The target is plastocyanin, the copper protein that carries electrons in photosynthesis: IEVLLGGGDGSLAFVPNDFSIAKGEKIVFKNNAGFPHNVVFDEDEIPSGVDASKISMDENDLLNAAGETYEVALTEAGTYSFYCAPHQGAGMVGKVTVN

The starting design is a helical minibinder of 78 residues: SERYRRERRMYERFMRYQEKFAAESDSEEVRERVEELKRLVERIRRGELDEEIRRRMKELPREFARLYLKYMEEKRRQ

Predicted starting complex, target first:
């Protein structure tokens, strides 16, 4: 599944920001507009036993150009919250449910 | 409220992120925006989250983004 970082209208958002995937299905976060962006999973809102640092970009790493990607596969079932560190104040957050 | 608690946590993480940016960049402009952000977060911690604060919180990320790109451009030239 592809998730855009920044909407086509320049909005600071993940598109889509709420979706479901199968275990191990790859998520491709693609830098689109309004960058810089990154993808950080919220350690307080992911399944227990999942290490947020292993599925997140480093908080200081940023995608600075259109078309740059960050790819992750989630193997543990459950709900995962994530955010863009520089833009979370504007509400750039998302949720993925792994079945 | 649940919405308030999630918003407060989001704004506190945002503040912590930008504090690190201020320290790394050593930029007066970044420090000034971080001081404003810190004052807003303190108001939020006191329960003073209103539409004025929400409006400003929607504006600040774009301002920090411009400062970040400026910092990266200056760093690239060095």
């Amino acid at each position: 599944i592809e998730v855009l970082l920044g909407g086509g209208d320049g909005s600071l958002a993940f598109v889509p920001n709420d979706f479901s995937i199968a275990k191990g299905e790859k998520i491709v976060f693609k830098n689109n507009a309004g960058f810089p962006h990154n993808v950080v999973f919220d350690e307080d809102e992911i399944p227990s036993g999942v290490d947020a640092s292993k599925i997140s970009m480093d908080e200081n790493d940023l995608l600075n150009a259109a078309g740059e990607t960050y790819e992750v596969a989630l193997t543990e079932a459950g709900t995962y919250s994530f955010y863009c560190a520089p833009h979370q104040g504007a509400g750039m957050v998302g949720k993925v449910t792994v079945n | 409220s649940e919405r308030y608690r999630r918003e407060r946590r989001m704004y506190e993480r945002f503040m912590r992120y930008q504090e690190k940016f201020a320290a790394e960049s050593d930029s007066e402009e970044v420090r000034e925006r971080v001081e404003e952000l810190k004052r807003l977060v303190e108001r939020i911690r006191r329960g003073e989250l209103d539409e004025e604060i929400r409006r400003r919180m929607k504006e600040l990320p774009r301002e920090f983004a411009r400062l970040y790109l400026k910092y990266m451009e200056e760093k690239r030239r060095q």

The site on the target consists mostly of loops. Leu12, Phe35, Pro36, Ala85 and Pro86 offer nonpolar surface near a short helix formed by Gln88, Gly89 and Ala90, while Asp42, Asp44, Glu45 and Glu59 supply negative charge. All structures here are computed, and each outcome reflects how a prediction model rates the variant's interface, with nothing measured. Each step modifies the best design so far, called the parent.

Step 1 changes binder Phe14 to Trp in helix 1 and Met72 to Leu in helix 3. Neither old residue has assignable contacts, because the starting design cannot be placed reliably on the target. The variant scores far above the start and becomes the parent. Trp14 hydrogen bonds to the backbone of target Pro86 and lies against Gln88 and Gly89, whereas Leu72 only grazes target Pro36 and Asn64. The indole NH, a donor that phenylalanine lacks, may help fix the orientation, although the two substitutions are not tested separately.

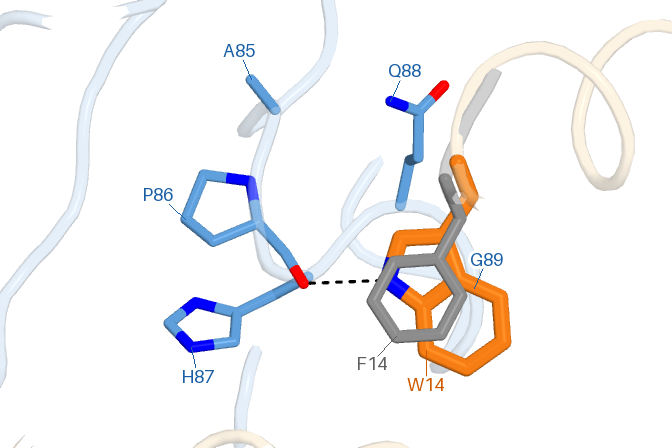
Binder Phe14 to Trp beside target residues Ala85 through Gly89, with the old side chain gray, the new one orange and the target blue. Each close-up shows one of several predicted models, with close polar atoms joined by dashes; the text goes by what most predictions agree on, which may be fewer bonds.

Step 2 combines Arg13 to Met with Arg62 to Tyr. In the parent, Arg13 forms a salt bridge with target Asp42, rests against Tyr83 and Gln88, and hydrogen bonds to Gln88. Binder Arg62 hydrogen bonds to the backbone of target Gly10. The predicted loss is large, and the pair is discarded. The variant has no dependable placement, so its contacts cannot show which arginine is missed.

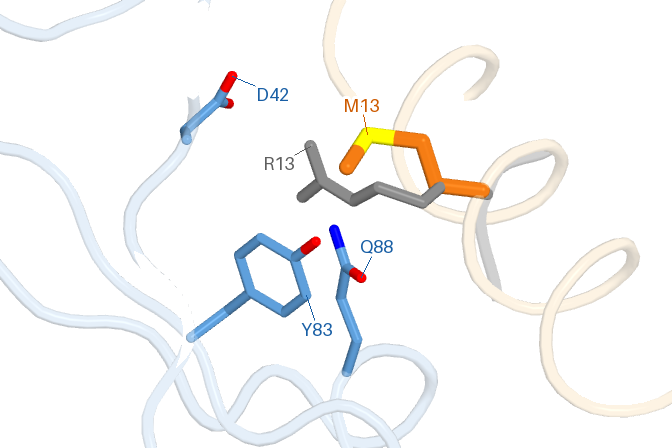
Binder Arg13 to Met, with target Asp42, Tyr83 and Gln88.

In step 3, the substitutions are Arg9 to Pro and Gln18 to Phe. Arg9 pairs with the target carboxylates of Asp42, Asp44 and Glu45, and Gln18 hydrogen bonds to the backbone of target Pro86. This design comes out far behind the parent. The model can no longer settle on a complex. Proline both removes the charge and tends to disrupt a helix, a plausible cause, though the loss of the Gln18 amide may contribute.

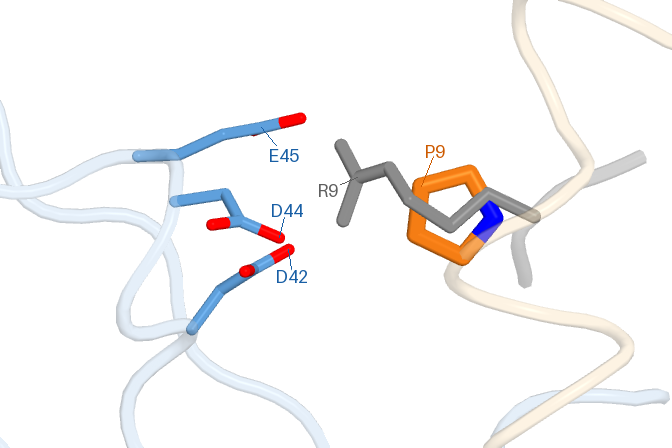
Binder Arg9 to Pro, overlaid on the parent's pose, with target Asp42, Asp44 and Glu45.

Step 4 makes a single substitution, Met10 to Arg, where the methionine lies against target Gln88 and Gly89. The prediction is essentially unchanged, and Met10 stays. Arginine still touches target Gln88 and hydrogen bonds to its backbone, but gives up Gly89. The new bond and the lost packing may roughly cancel.

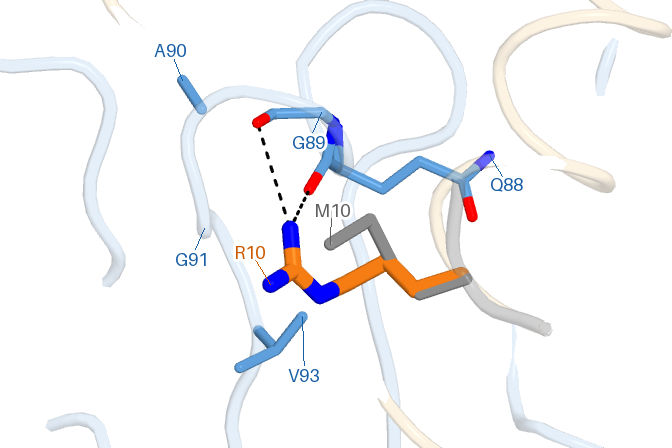
Binder Met10 to Arg, near target Gln88, Gly89 and Ala90.

Step 5 changes Tyr17 to Val and Ala65 to Ser. Tyr17 covers target Glu59, Ala85 and Pro86, while Ala65 meets target Phe35. The variant scores below the parent and is set aside. Val17 does not reach target Pro86, and the binder also loses the Gln18 hydrogen bond and a salt bridge from Lys20 to target Glu59. New contacts, including a hydrogen bond from Ser65 to target His87, evidently do not compensate. Valine may be too short for this surface, but the serine could share the blame.

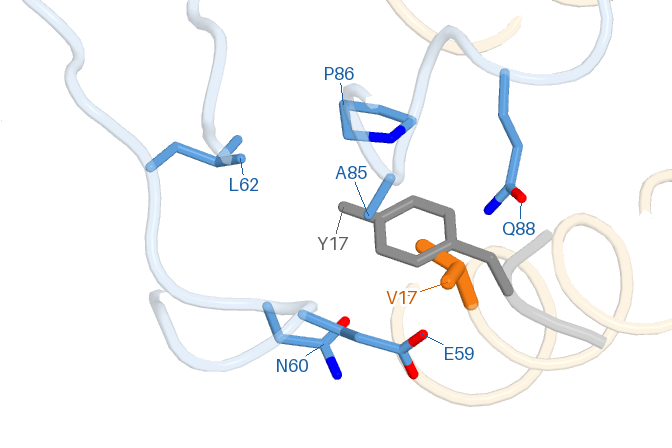
Binder Tyr17 to Val, facing target Glu59, Ala85 and Pro86.

Step 6 pairs Arg13 to Tyr with Arg62 to His. The former arginine engages target Asp42, Tyr83 and Gln88, and the latter the backbone of target Gly10. The result falls far below the parent, which is retained. As in step 2, no reliable complex emerges. Both variants remove positive charge from a binder facing an acidic target, which suggests a common cause without locating it.

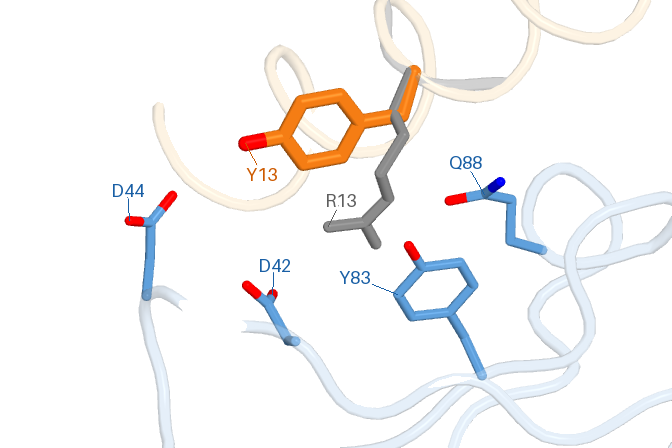
Binder Arg13 to Tyr, overlaid on the parent's pose, with target Asp42, Asp44, Tyr83 and Gln88.

Step 7 introduces Met10 to Gln and Tyr17 to Met. Met10 contacts target Gln88 and Gly89, and the Tyr17 ring spans target Glu59, Ala85 and Pro86. A large predicted loss follows, and neither substitution is kept. The binder's position becomes uncertain, leaving no contacts to interpret. Since position 10 tolerates arginine and step 5 also removes the ring at 17, the ring is the likelier explanation.

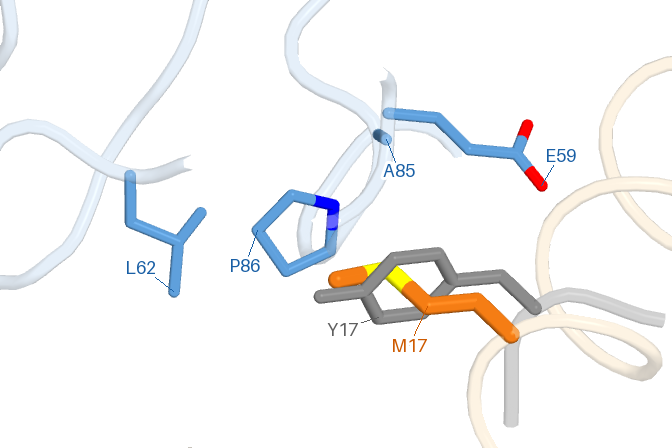
Binder Tyr17 to Met, with target Glu59, Leu62, Ala85 and Pro86.

Step 8 changes only Tyr17 to Trp, at that same contact with target Glu59, Ala85 and Pro86. The variant comes out ahead in the prediction and becomes the parent. Trp17 keeps those partners, extends to target Leu62 and hydrogen bonds to the backbone of Glu59. Elsewhere, binder Arg6 settles against target Glu45, while binder Met10 and Arg13 lose some packing. The larger ring probably suits the site because it covers nonpolar surface while presenting its NH to the main chain.

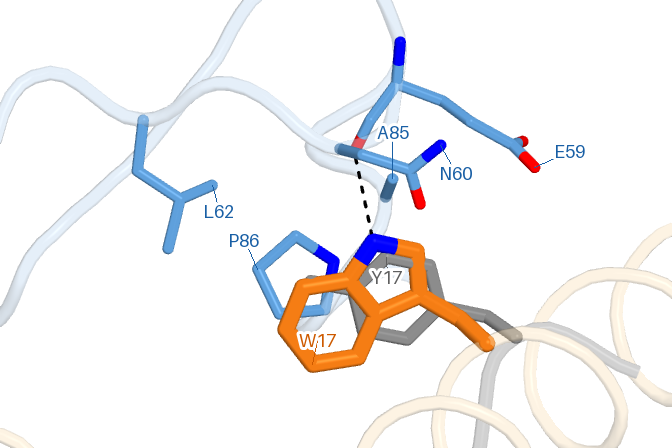
Binder Tyr17 to Trp, among target Glu59, Asn60, Leu62, Ala85 and Pro86.

Step 9 makes Arg13 to Met on its own. In this parent, Arg13 has its salt bridge to target Asp42, its contact with Tyr83 and its hydrogen bond to Gln88. The design scores far below the parent and is dropped. It cannot be positioned with confidence, and here one substitution is responsible. Methionine is long and flexible like arginine, so the missing feature is probably the charged, hydrogen-bonding guanidinium group.

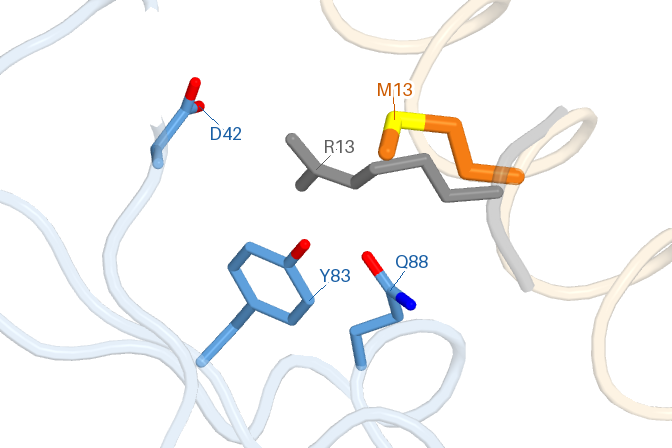
Binder Arg13 to Met, overlaid on the parent's pose, beside target Asp42, Tyr83 and Gln88.

Step 10 makes Arg62 to Tyr on its own. Arg62 hydrogen bonds to the backbone of target Gly10 and now also touches Phe35. There is a predicted gain, and Tyr62 is carried forward. The tyrosine lies along target Ser11 and Leu12 and hydrogen bonds to the Leu12 backbone, while binder Arg66 takes up contact with target Phe35. An aromatic ring with a polar tip seems to match this uncharged stretch of loop. The loss in step 2 therefore most likely comes from position 13, which shows how a damaging substitution can conceal a useful partner.

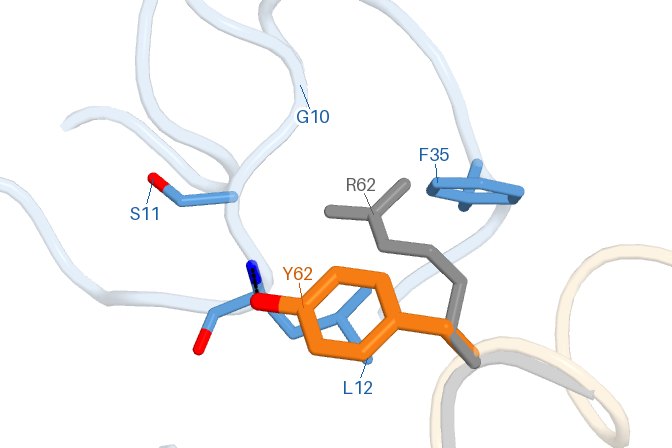
Binder Arg62 to Tyr, with target Gly10, Ser11, Leu12 and Phe35.

Step 11 changes Arg6 to Thr and Tyr62 to Leu. Arg6 lies against target Glu45 in a salt bridge, and Tyr62 engages target Ser11 and Leu12. The variant comes out behind, so the parent stands. Thr6 hardly reaches the glutamate. Leu62 touches target Leu12 and Phe35, but its side chain cannot hydrogen bond, and binder Arg66 loses its contact with Phe35. Each substitution removes a polar interaction, and either could account for the decline.

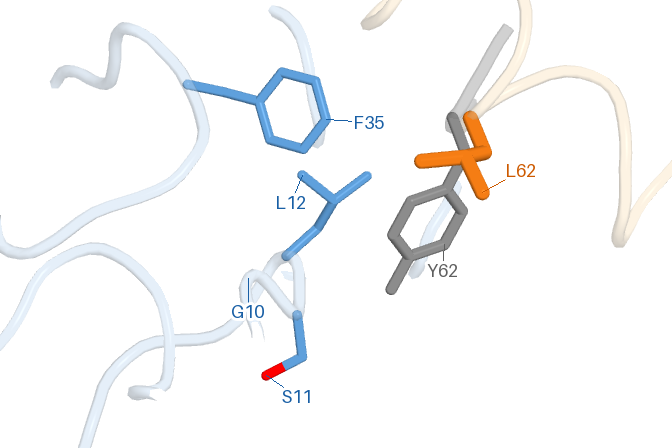
Binder Tyr62 to Leu, beside target Gly10, Ser11, Leu12 and Phe35.

In step 12, Trp17 to Phe accompanies Leu69 to Met. Trp17 bonds to the backbone of target Glu59 and covers Leu62, Ala85 and Pro86, while Leu69 sits on target Phe35 and Pro36. The prediction puts this pair far behind the parent, and it is rejected. Met69 keeps the leucine's partners, but Phe17 retains only target Ala85 and Pro86. Although the methionine is not ruled out, this suggests that position 17 depends on the indole's reach and NH as well as its aromatic character.

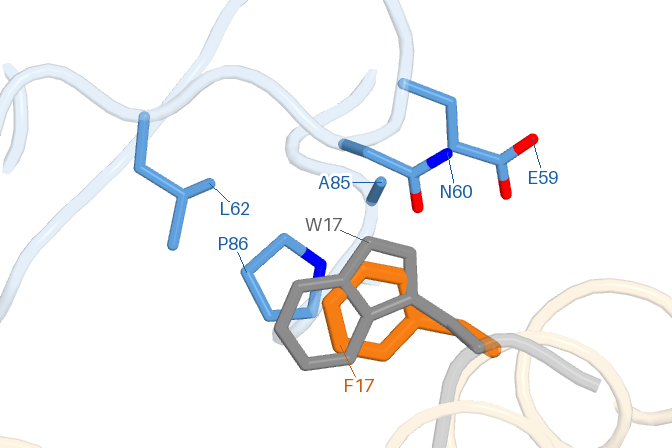
Binder Trp17 to Phe, facing target Glu59, Leu62, Ala85 and Pro86.

Step 13 combines Gln18 to Phe with Lys20 to Thr. Gln18 bonds to the backbone of target Pro86, and Lys20 forms a salt bridge with target Glu59 and a hydrogen bond with Asn60. The predicted loss is large, and both original residues remain. Phe18 merely rests against the proline, Thr20 just brushes the asparagine, and even binder Tyr62 loses its bond to target Leu12. The missing lysine charge is one likely cause, but a bulky ring at 18, also present in step 3, may be another.

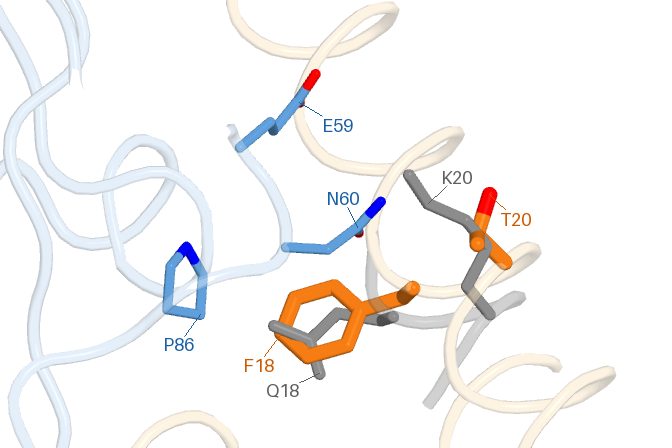
Binder Lys20 to Thr and Gln18 to Phe, with target Glu59, Asn60 and Pro86.

Step 14 changes Pro61 to Ala and Tyr68 to Leu, both in helix 3. Pro61 touches target Gly89 and Ala90, and Tyr68 touches target Pro36 and Leu62. The variant scores above the parent and replaces it. Ala61 keeps the proline's partners, while Leu68 meets target Pro36 and Pro86. Binder Lys58 and Leu72 gain contact with target Ala90 and Pro36, respectively, although Trp17 lets go of target Leu62. A more regular helix and a smaller side chain at 68 may let helix 3 seat more closely, but their contributions cannot be separated.

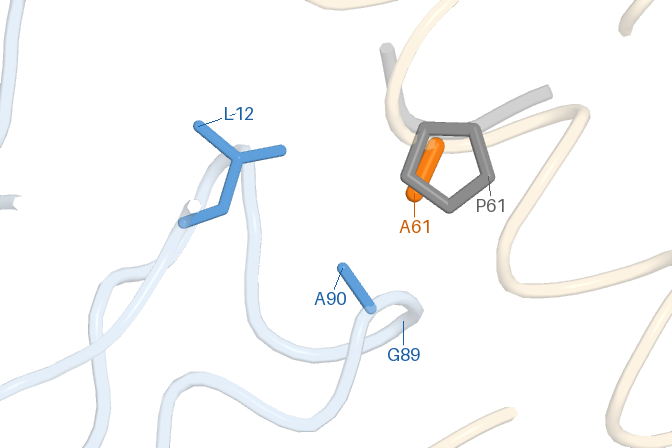
Binder Pro61 to Ala, near target Leu12, Gly89 and Ala90.

Step 15 introduces Arg9 to Lys and Gln18 to Val. Arg9 bridges to target Asp42, Asp44 and Glu45, and Gln18 bonds to the target's Pro86 backbone. The variant scores about level with the parent and is not adopted. Lys9 preserves the salt bridges, whereas Val18 makes no lasting contact. Either positive residue apparently serves at 9, and the Gln18 hydrogen bond looks dispensable, so its removal alone is unlikely to explain steps 3 and 13.

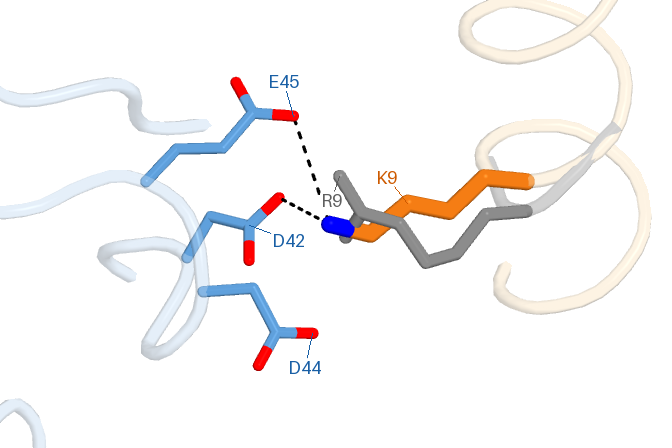
Binder Arg9 to Lys, with target Asp42, Asp44 and Glu45.

Step 16 changes Leu69 to Gln, where the leucine contacts target Phe35 and Pro36. The prediction hardly moves, and Leu69 is retained. Glutamine keeps both partners and adds a hydrogen bond to the backbone of target Gly34, with some extra packing elsewhere. The cost of taking an amide out of water may offset these additions. As in step 4, a new hydrogen bond need not bring a predicted gain.

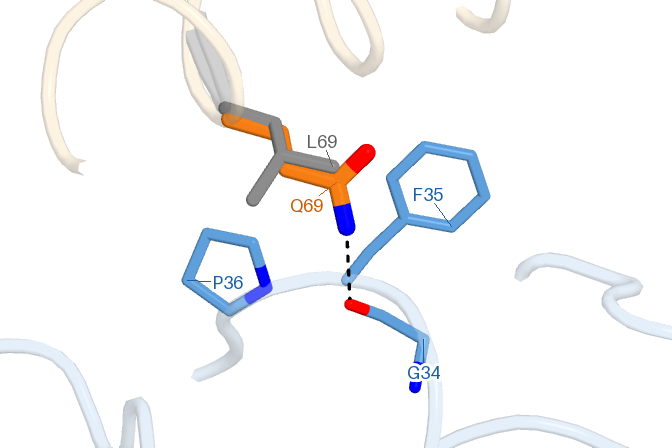
Binder Leu69 to Gln, beside target Gly34, Phe35 and Pro36.

The best design is the one from step 14: SERYRRERRMYERWMRWQEKFAAESDSEEVRERVEELKRLVERIRRGELDEEIRRRMKELAYEFARLLLKYLEEKRRQ

It carries Phe14 to Trp, Tyr17 to Trp, Pro61 to Ala, Arg62 to Tyr, Tyr68 to Leu and Met72 to Leu. It scores far above the starting design, and its interface is predicted with confidence.

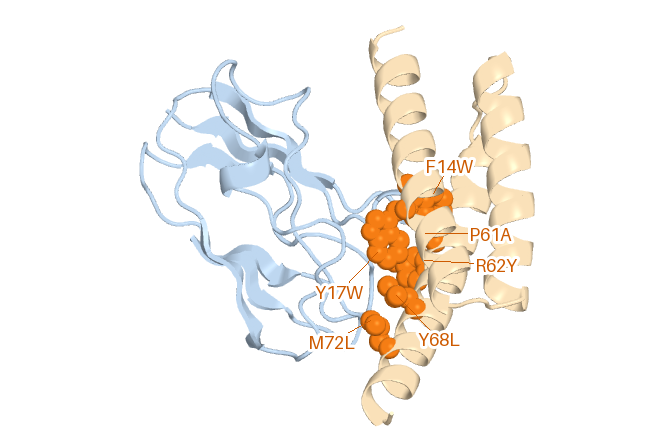
The final complex, with the target pale blue, the binder pale orange and the side chains that differ from the start as orange spheres.

Against plastocyanin, the predictions favor positive charge along binder helix 1, facing the target's acidic residues. Arg13, opposite target Asp42, has the clearest support. Position 9 appears to accept Arg or Lys, and Arg6 and Lys20 are probably worth keeping opposite target Glu45 and Glu59. Tryptophan is favored at binder positions 14 and 17, where it combines broad packing with hydrogen bonds to the target backbone at Pro86 and Glu59, though only Trp17 is tested alone.

On helix 3, the predictions favor Tyr62 against target Ser11 and Leu12, small residues at 61 and 65, and leucines at 68, 69 and 72 around target Phe35 and Pro36, with glutamine tolerated at 69. They argue against neutralizing Arg13 and, on the evidence of paired substitutions, against shrinking residue 17, removing the other interface charges of helix 1, or placing proline at 9 or phenylalanine at 18.